# Minibinder edits against an asparagus pentacotripeptide-repeat region

The target was the pentacotripeptide-repeat region of a PRORP domain-containing protein from Asparagus officinalis.

Target sequence: MIDEMRKRKIKPNSTTFTNAISGFYREQKLEDVDKVLVLMKEYGLNPGSNSVYNVRIEGLCKLKRTREAKDLYREMLLKGMKPNWVTYNHLIVGFCKEGMLEEAKRVYEEMGKKRVVPGEGGCYFSLIHYLCQGGDFEAALGVFKDAMRKNWMPGFKTMKMLVNGLVKIGKVEEGKEIVEKIKEKFPTKAEMWKEVEESFPKQ

Starting minibinder: MLTREEKKEIVRQAVTAVYWEFQYDLDDNPDPDESDAEIRARLLPPMEPVFEMALALGLSAEEAKEVMKAQLEKLEALQ

Structure prediction before any mutation:
Amino acid sequence: MIDEMRKRKIKPNSTTFTNAISGFYREQKLEDVDKVLVLMKEYGLNPGSNSVYNVRIEGLCKLKRTREAKDLYREMLLKGMKPNWVTYNHLIVGFCKEGMLEEAKRVYEEMGKKRVVPGEGGCYFSLIHYLCQGGDFEAALGVFKDAMRKNWMPGFKTMKMLVNGLVKIGKVEEGKEIVEKIKEKFPTKAEMWKEVEESFPKQ
Amino acid sequence: MLTREEKKEIVRQAVTAVYWEFQYDLDDNPDPDESDAEIRARLLPPMEPVFEMALALGLSAEEAKEVMKAQLEKLEALQ
């Protein structure tokens, strides 16, 4: 496979260098990241682009150093840059996985205030899941409503946690509405909700 | 000024990142009918930019291939 490679006159681009950066984060060789950033500049590439910042932010989040990743996000803002949905997704998921739910909620709110257009529902699903685990079912409901406006639906396990949690805090009618909407969108899975529906109080 | 060993290490890390991205894609999208040879062939296109970067850094084609092969063997051994 490798021996079959031919010289193709393809110029190195940002992706090739950010792949090296990602590798150095994975092996925790962060001083070598700085060397690659300098090298990118020497090749006329922009080490200060959104793409490069997002790779660095992701790398720190994967190392469970999301607070440091947020410092890079602040650096982007100080430079007048506009972080995109990838930036916010990494931070929200990273804070969730580190159990820093208040930080995750603050980043989520900031994403909304800046009217960032999400490319996928991953951070919504993670935030709903971890908020439910932490017992903040009202916040989880709010995030779920935002996801539904974009036609993104979390998986059954997460939705079951949310519905049961809403019943627990007295929001039974909202729980019933969610179950009915899920059954409408996923009719082949309606039987999975029978036990949950049987647990609803009559009041 | 980067040393020759520092250039090789940059190439190794690029190989590592491509390899793990490829492995995550395989794990998320299994195809039981795809042979090992077909899987290996799909890894070639994403490795070509790494090879071109190695050449741009001043490694010979032989050196670049040697570094990339050694790194892939190391990564495969961890599986």

All structures and binding changes described here were predicted by computation, and none was measured.

## 1. Histidine in place of Lys65

Histidine in place of Lys65, on the binder's third helix, ranked worse than the starting design, which served as the reference. The lysine had rested against target Ile2, Asp3 and Met5 and hydrogen-bonded to the backbone of the latter two. The variant could not be placed reliably on the target. Histidine, shorter and usually uncharged, may have been unable to reach those backbone groups.

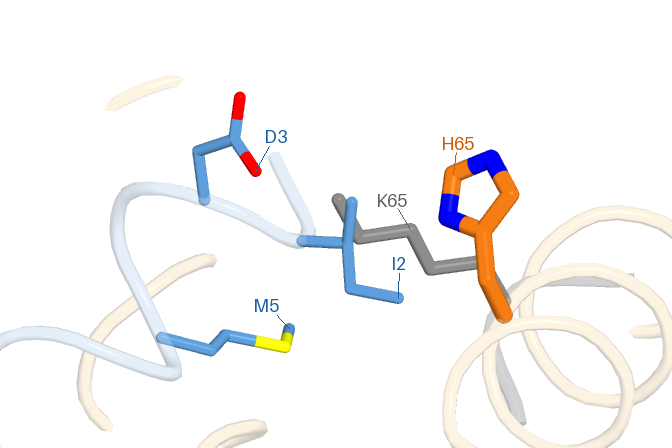
Histidine (orange) in place of binder Lys65 (gray), with target Ile2, Asp3 and Met5 in blue. Each close-up shows one of several predicted models, with close polar atoms joined by dashes; the text counts only contacts that most of the models share.

## 2. Aspartate in place of Met47

A large predicted loss followed from aspartate in place of Met47, on the binder's second helix. The methionine had only grazed target Ile2 and Met5, and the variant's position was uncertain. A charge beside these nonpolar side chains was probably costly, however light the original contact.

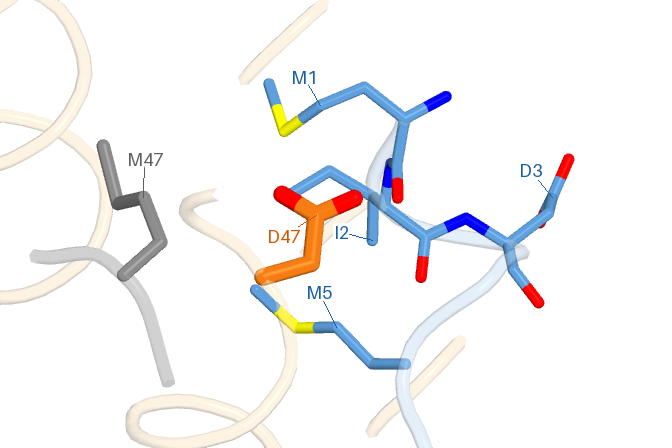
Aspartate in place of binder Met47, overlaid on the earlier pose, with target Met1, Ile2, Asp3 and Met5.

## 3. Serine in place of Leu44

Serine in place of Leu44, on the binder's second helix, was predicted to be very damaging. Leucine had lain against target Met1 and Met5, whereas no dependable arrangement emerged with serine. A small polar side chain presumably offered the two methionines too little hydrophobic surface.

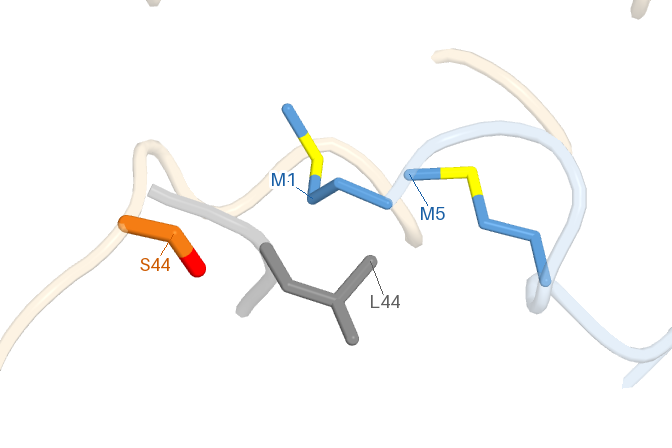
Serine in place of binder Leu44, overlaid on the earlier pose, with target Met1 and Met5.

## 4. Glutamine in place of Lys65

With glutamine in place of binder Lys65, the modelled interaction got weaker. The complex was too uncertain to show what became of the contacts with target Ile2, Asp3 and Met5. Glutamine and histidine can both donate hydrogen bonds, so the two results suggested that lysine's length or positive charge mattered too.

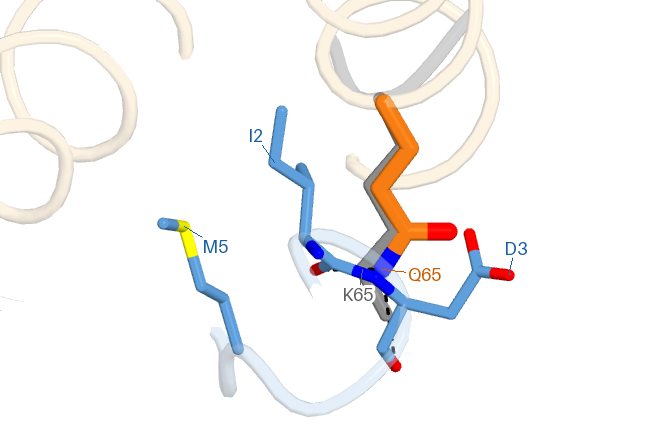
Glutamine in place of binder Lys65, with target Ile2, Asp3 and Met5.

## 5. Histidine in place of Ala14

Histidine in place of Ala14, on the binder's first helix, was predicted to be harmful. The alanine had sat against target Ala20, and the variant had no trustworthy placement. Two facing methyl groups let helices approach closely, which probably left little room for a ring.

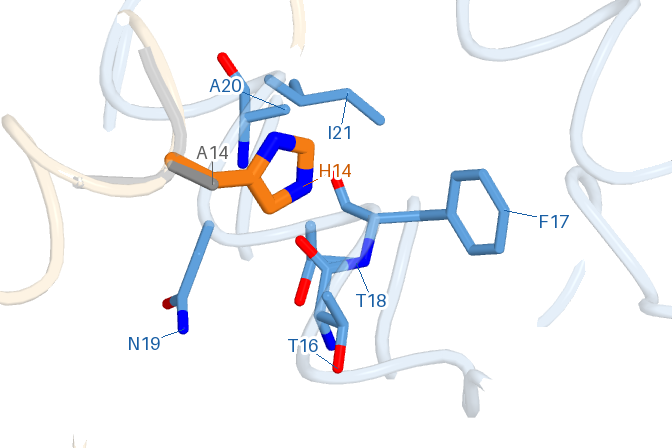
Histidine in place of binder Ala14, overlaid on the earlier pose, with target Thr16 through Ile21.

## 6. Alanine in place of Gln13

Alanine in place of Gln13, on the binder's first helix, gave a large predicted gain. It kept glutamine's contacts with target Ala20, Gly23 and Phe24 but gave up a hydrogen bond to target Glu27. Binder Thr16 now bonded to that glutamate, and binder Glu52 gained a hydrogen bond to the backbone of target Lys9.

A small, helix-favoring side chain may have fitted better against the flat surface formed by alanine and glycine, while a neighbor took over the polar contact. The edit was carried forward in the new reference.

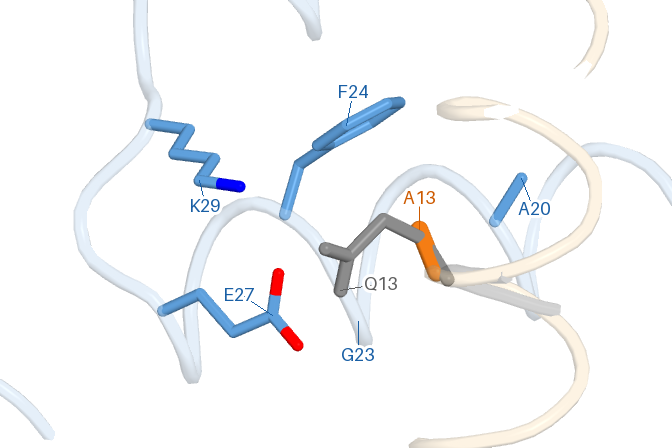
Alanine in place of binder Gln13, with target Ala20, Gly23, Phe24, Glu27 and Lys29.

## 7. Tyrosine in place of Phe51

Tyrosine in place of Phe51, on the binder's second helix, was predicted to be tolerated, with little change either way. Both rings met target Met5 and Arg6, although binder Met47 lost its contact with that methionine. The added hydroxyl apparently found no useful partner, and the reference kept phenylalanine.

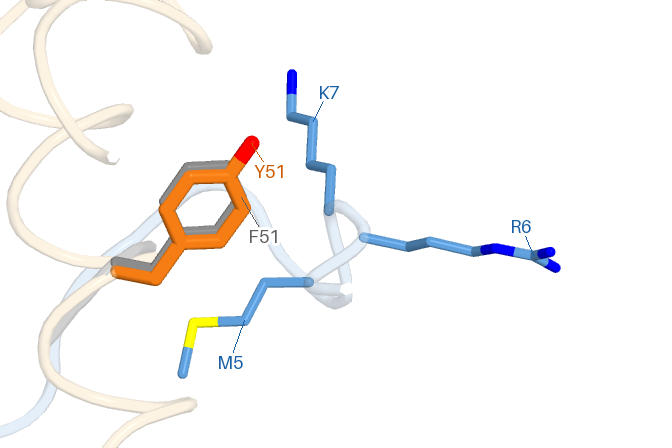
Tyrosine in place of binder Phe51, with target Met5, Arg6 and Lys7.

## 8. Phenylalanine in place of Leu57

With phenylalanine in place of Leu57, on the binder's second helix, the modelled interaction got stronger. In the reference, leucine had touched target Leu39 and Tyr43. The ring kept both and also reached target Phe17, probably filling this hydrophobic, partly aromatic patch more completely.

Elsewhere, target Glu27 gained packing from binder Thr16 and a hydrogen bond from binder Gln71, which may have contributed. This design, carrying Ala13 and Phe57, became the reference.

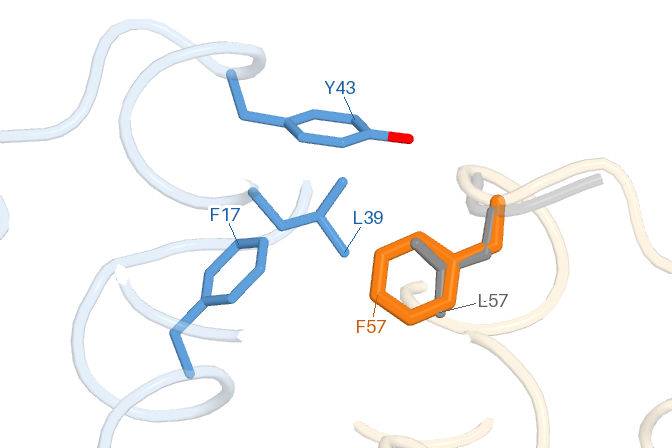
Phenylalanine in place of binder Leu57, with target Phe17, Leu39 and Tyr43.

## 9. Arginine in place of Gln71

Arginine in place of Gln71, on the binder's third helix, ranked worse than the reference. The hydrogen bond to target Glu27 became a salt bridge, and binder Val18 came against target Asn19. However, binder Leu43 parted from target Met1, and binder Leu44 from target Met1 and Met5. Accommodating the longer side chain may have disturbed the overall fit, though the contacts alone did not establish the cause.

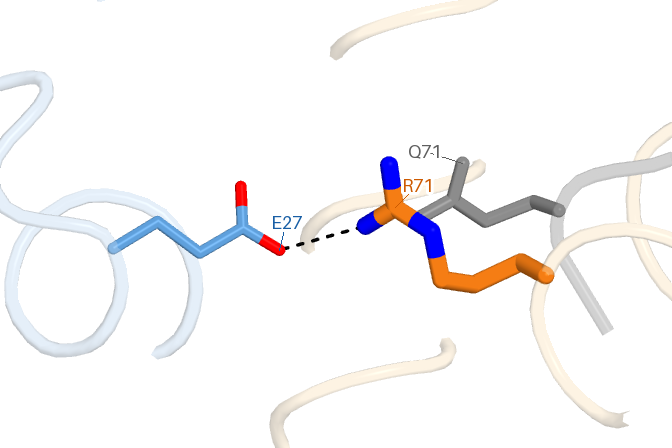
Arginine in place of binder Gln71, with target Glu27.

## 10. Phenylalanine in place of Met53

Phenylalanine in place of Met53, on the binder's second helix, was predicted to be very harmful. Both side chains contacted target Pro12, Thr16 and Phe17, but in the variant binder Phe57 no longer reached target Phe17. The rigid ring may have crowded a space that flexible methionine could share. That modest change in contacts did not fully explain so large an effect.

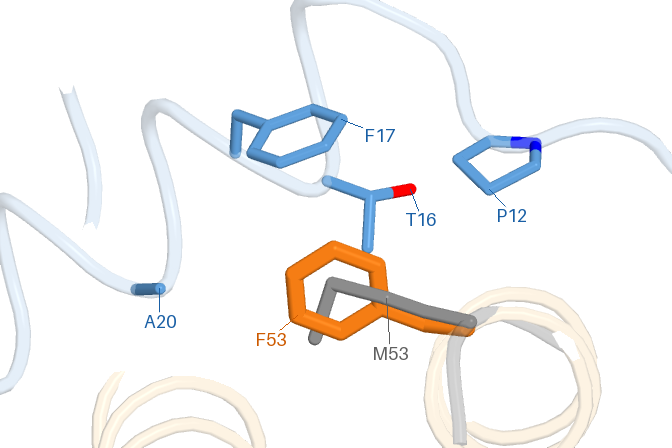
Phenylalanine in place of binder Met53, with target Pro12, Thr16, Phe17 and Ala20.

## 11. Threonine in place of Leu44

Threonine in place of binder Leu44 brought a predicted loss. Where leucine had met target Met1 and Met5, threonine made no consistent contact, and the binder shifted. Binder Leu43 left target Met1, binder Phe51 left target Met5, and the salt bridge from binder Glu48 to target Arg8 broke. Together with serine in step 3, this suggested that a larger nonpolar side chain helped seat the second helix.

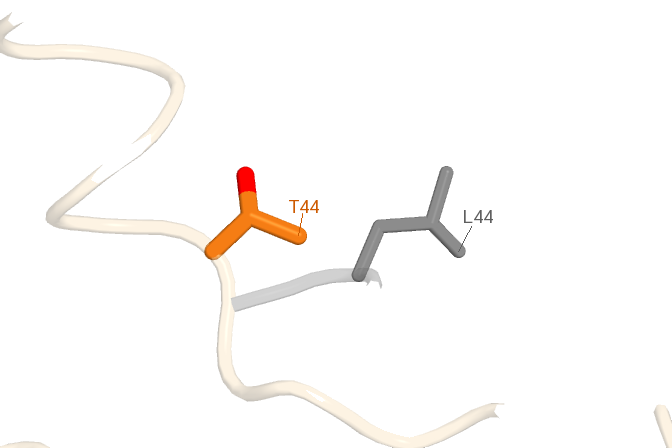
Threonine in place of binder Leu44, with the old binder overlaid on the new pose and no target residue near enough to draw.

## 12. Glutamate in place of Phe57

The modelled interaction weakened with glutamate in place of binder Phe57. Glutamate still touched target Leu39 and Tyr43 and formed a hydrogen bond with the tyrosine, but it did not reach target Phe17. The backbone of binder Ala56 also lost its bond to that tyrosine. The edit thus seemed to swap one hydrogen bond for another while bringing charge into a hydrophobic patch.

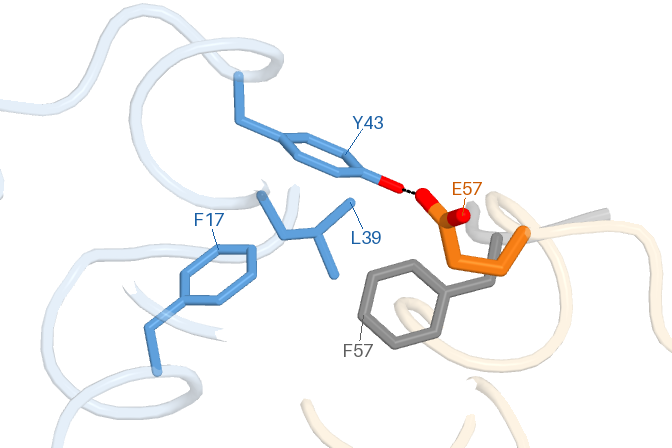
Glutamate in place of binder Phe57, with target Phe17, Leu39 and Tyr43.

## 13. Histidine in place of Phe57

Histidine in place of binder Phe57 ranked far worse than the reference. Phenylalanine had nestled among target Phe17, Leu39 and Tyr43, while the variant yielded no reliable complex. Histidine's ring is smaller and more polar, so the edits at this position pointed to hydrophobic bulk, more than aromaticity alone, as the useful property. Why histidine fared worse than glutamate was unclear.

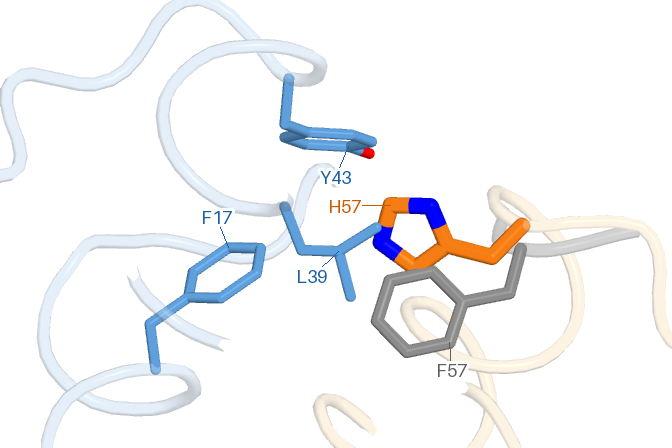
Histidine in place of binder Phe57, with target Phe17, Leu39 and Tyr43.

## 14. Serine in place of Lys69

Serine in place of Lys69, on the binder's third helix, was predicted to be harmless, ranking about level with the reference. Lysine had lain along target Ile2 and Asp3 and formed a salt bridge with the aspartate, whereas serine had no lasting contact. Water may have competed with that bridge enough to leave it little value.

Binder Leu43 and Leu44 also lost the same methionine contacts as in step 9, this time without evident cost, so those contacts alone were unlikely to explain the earlier predicted losses at positions 44 and 71. The reference kept lysine.

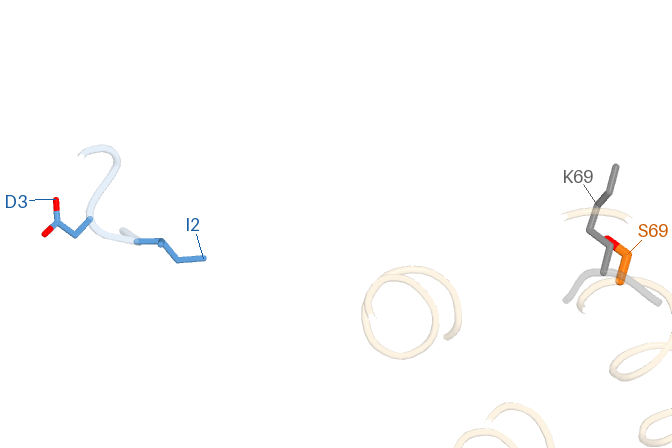
Serine in place of binder Lys69, with target Ile2 and Asp3.

## 15. Glycine in place of Glu52

Glycine in place of Glu52, on the binder's second helix, left the modelled interaction about as strong as before. Glutamate had hydrogen-bonded to the backbone of target Arg8, Lys9 and Ile10 and leaned on the arginine and isoleucine. Glycine only brushed target Ile10. Packing was also lost between binder Met53 and target Phe17, and between binder Ala56 and target Tyr43. The contacts did not explain the neutral outcome, and the edit was not carried forward.

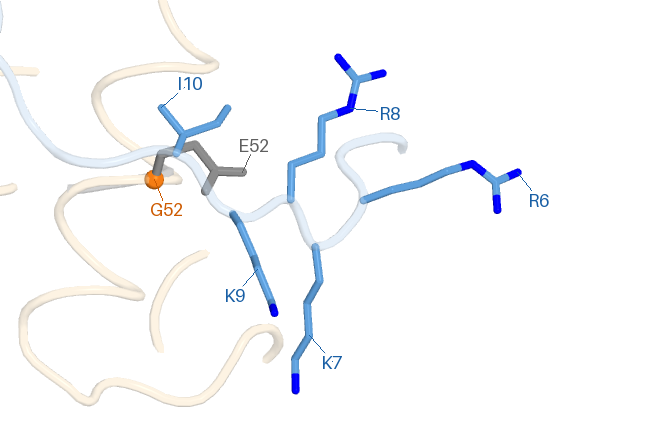
Glycine in place of binder Glu52, with target Arg6 through Ile10.

## The best design

The best design carried alanine in place of Gln13 and phenylalanine in place of Leu57. It ranked far better than the start, and its interface was predicted with confidence.

Final sequence: MLTREEKKEIVRAAVTAVYWEFQYDLDDNPDPDESDAEIRARLLPPMEPVFEMALAFGLSAEEAKEVMKAQLEKLEALQ

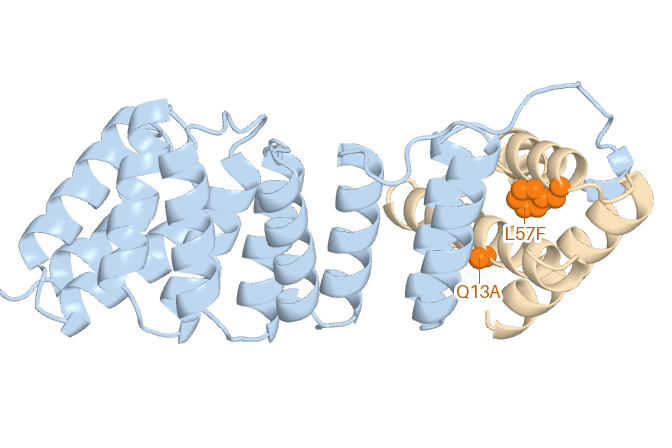
The final complex, with the target in pale blue, the binder in pale orange and the edited side chains, Ala13 and Phe57, as orange spheres.

## What the predictions favored

On the binder's first helix, the predictions favored small side chains: Ala13 against target Ala20, Gly23 and Phe24, and Ala14 against target Ala20. On the second helix they favored nonpolar residues of suitable shape, with Leu44 and Met47 by the target's N-terminal residues, phenylalanine or tyrosine at position 51, flexible Met53 beside target Phe17, and bulky Phe57 spanning target Phe17, Leu39 and Tyr43. On the third helix they favored Lys65 against the backbone of target Asp3 and Met5, and glutamine over arginine at position 71. Binder Glu52 and Lys69 each tolerated a much smaller replacement despite their polar contacts.

The predictions argued against larger residues at binder positions 13 and 14, polar or charged ones at 44, 47 and 57, a rigid ring at 53, and shorter, uncharged substitutes for Lys65.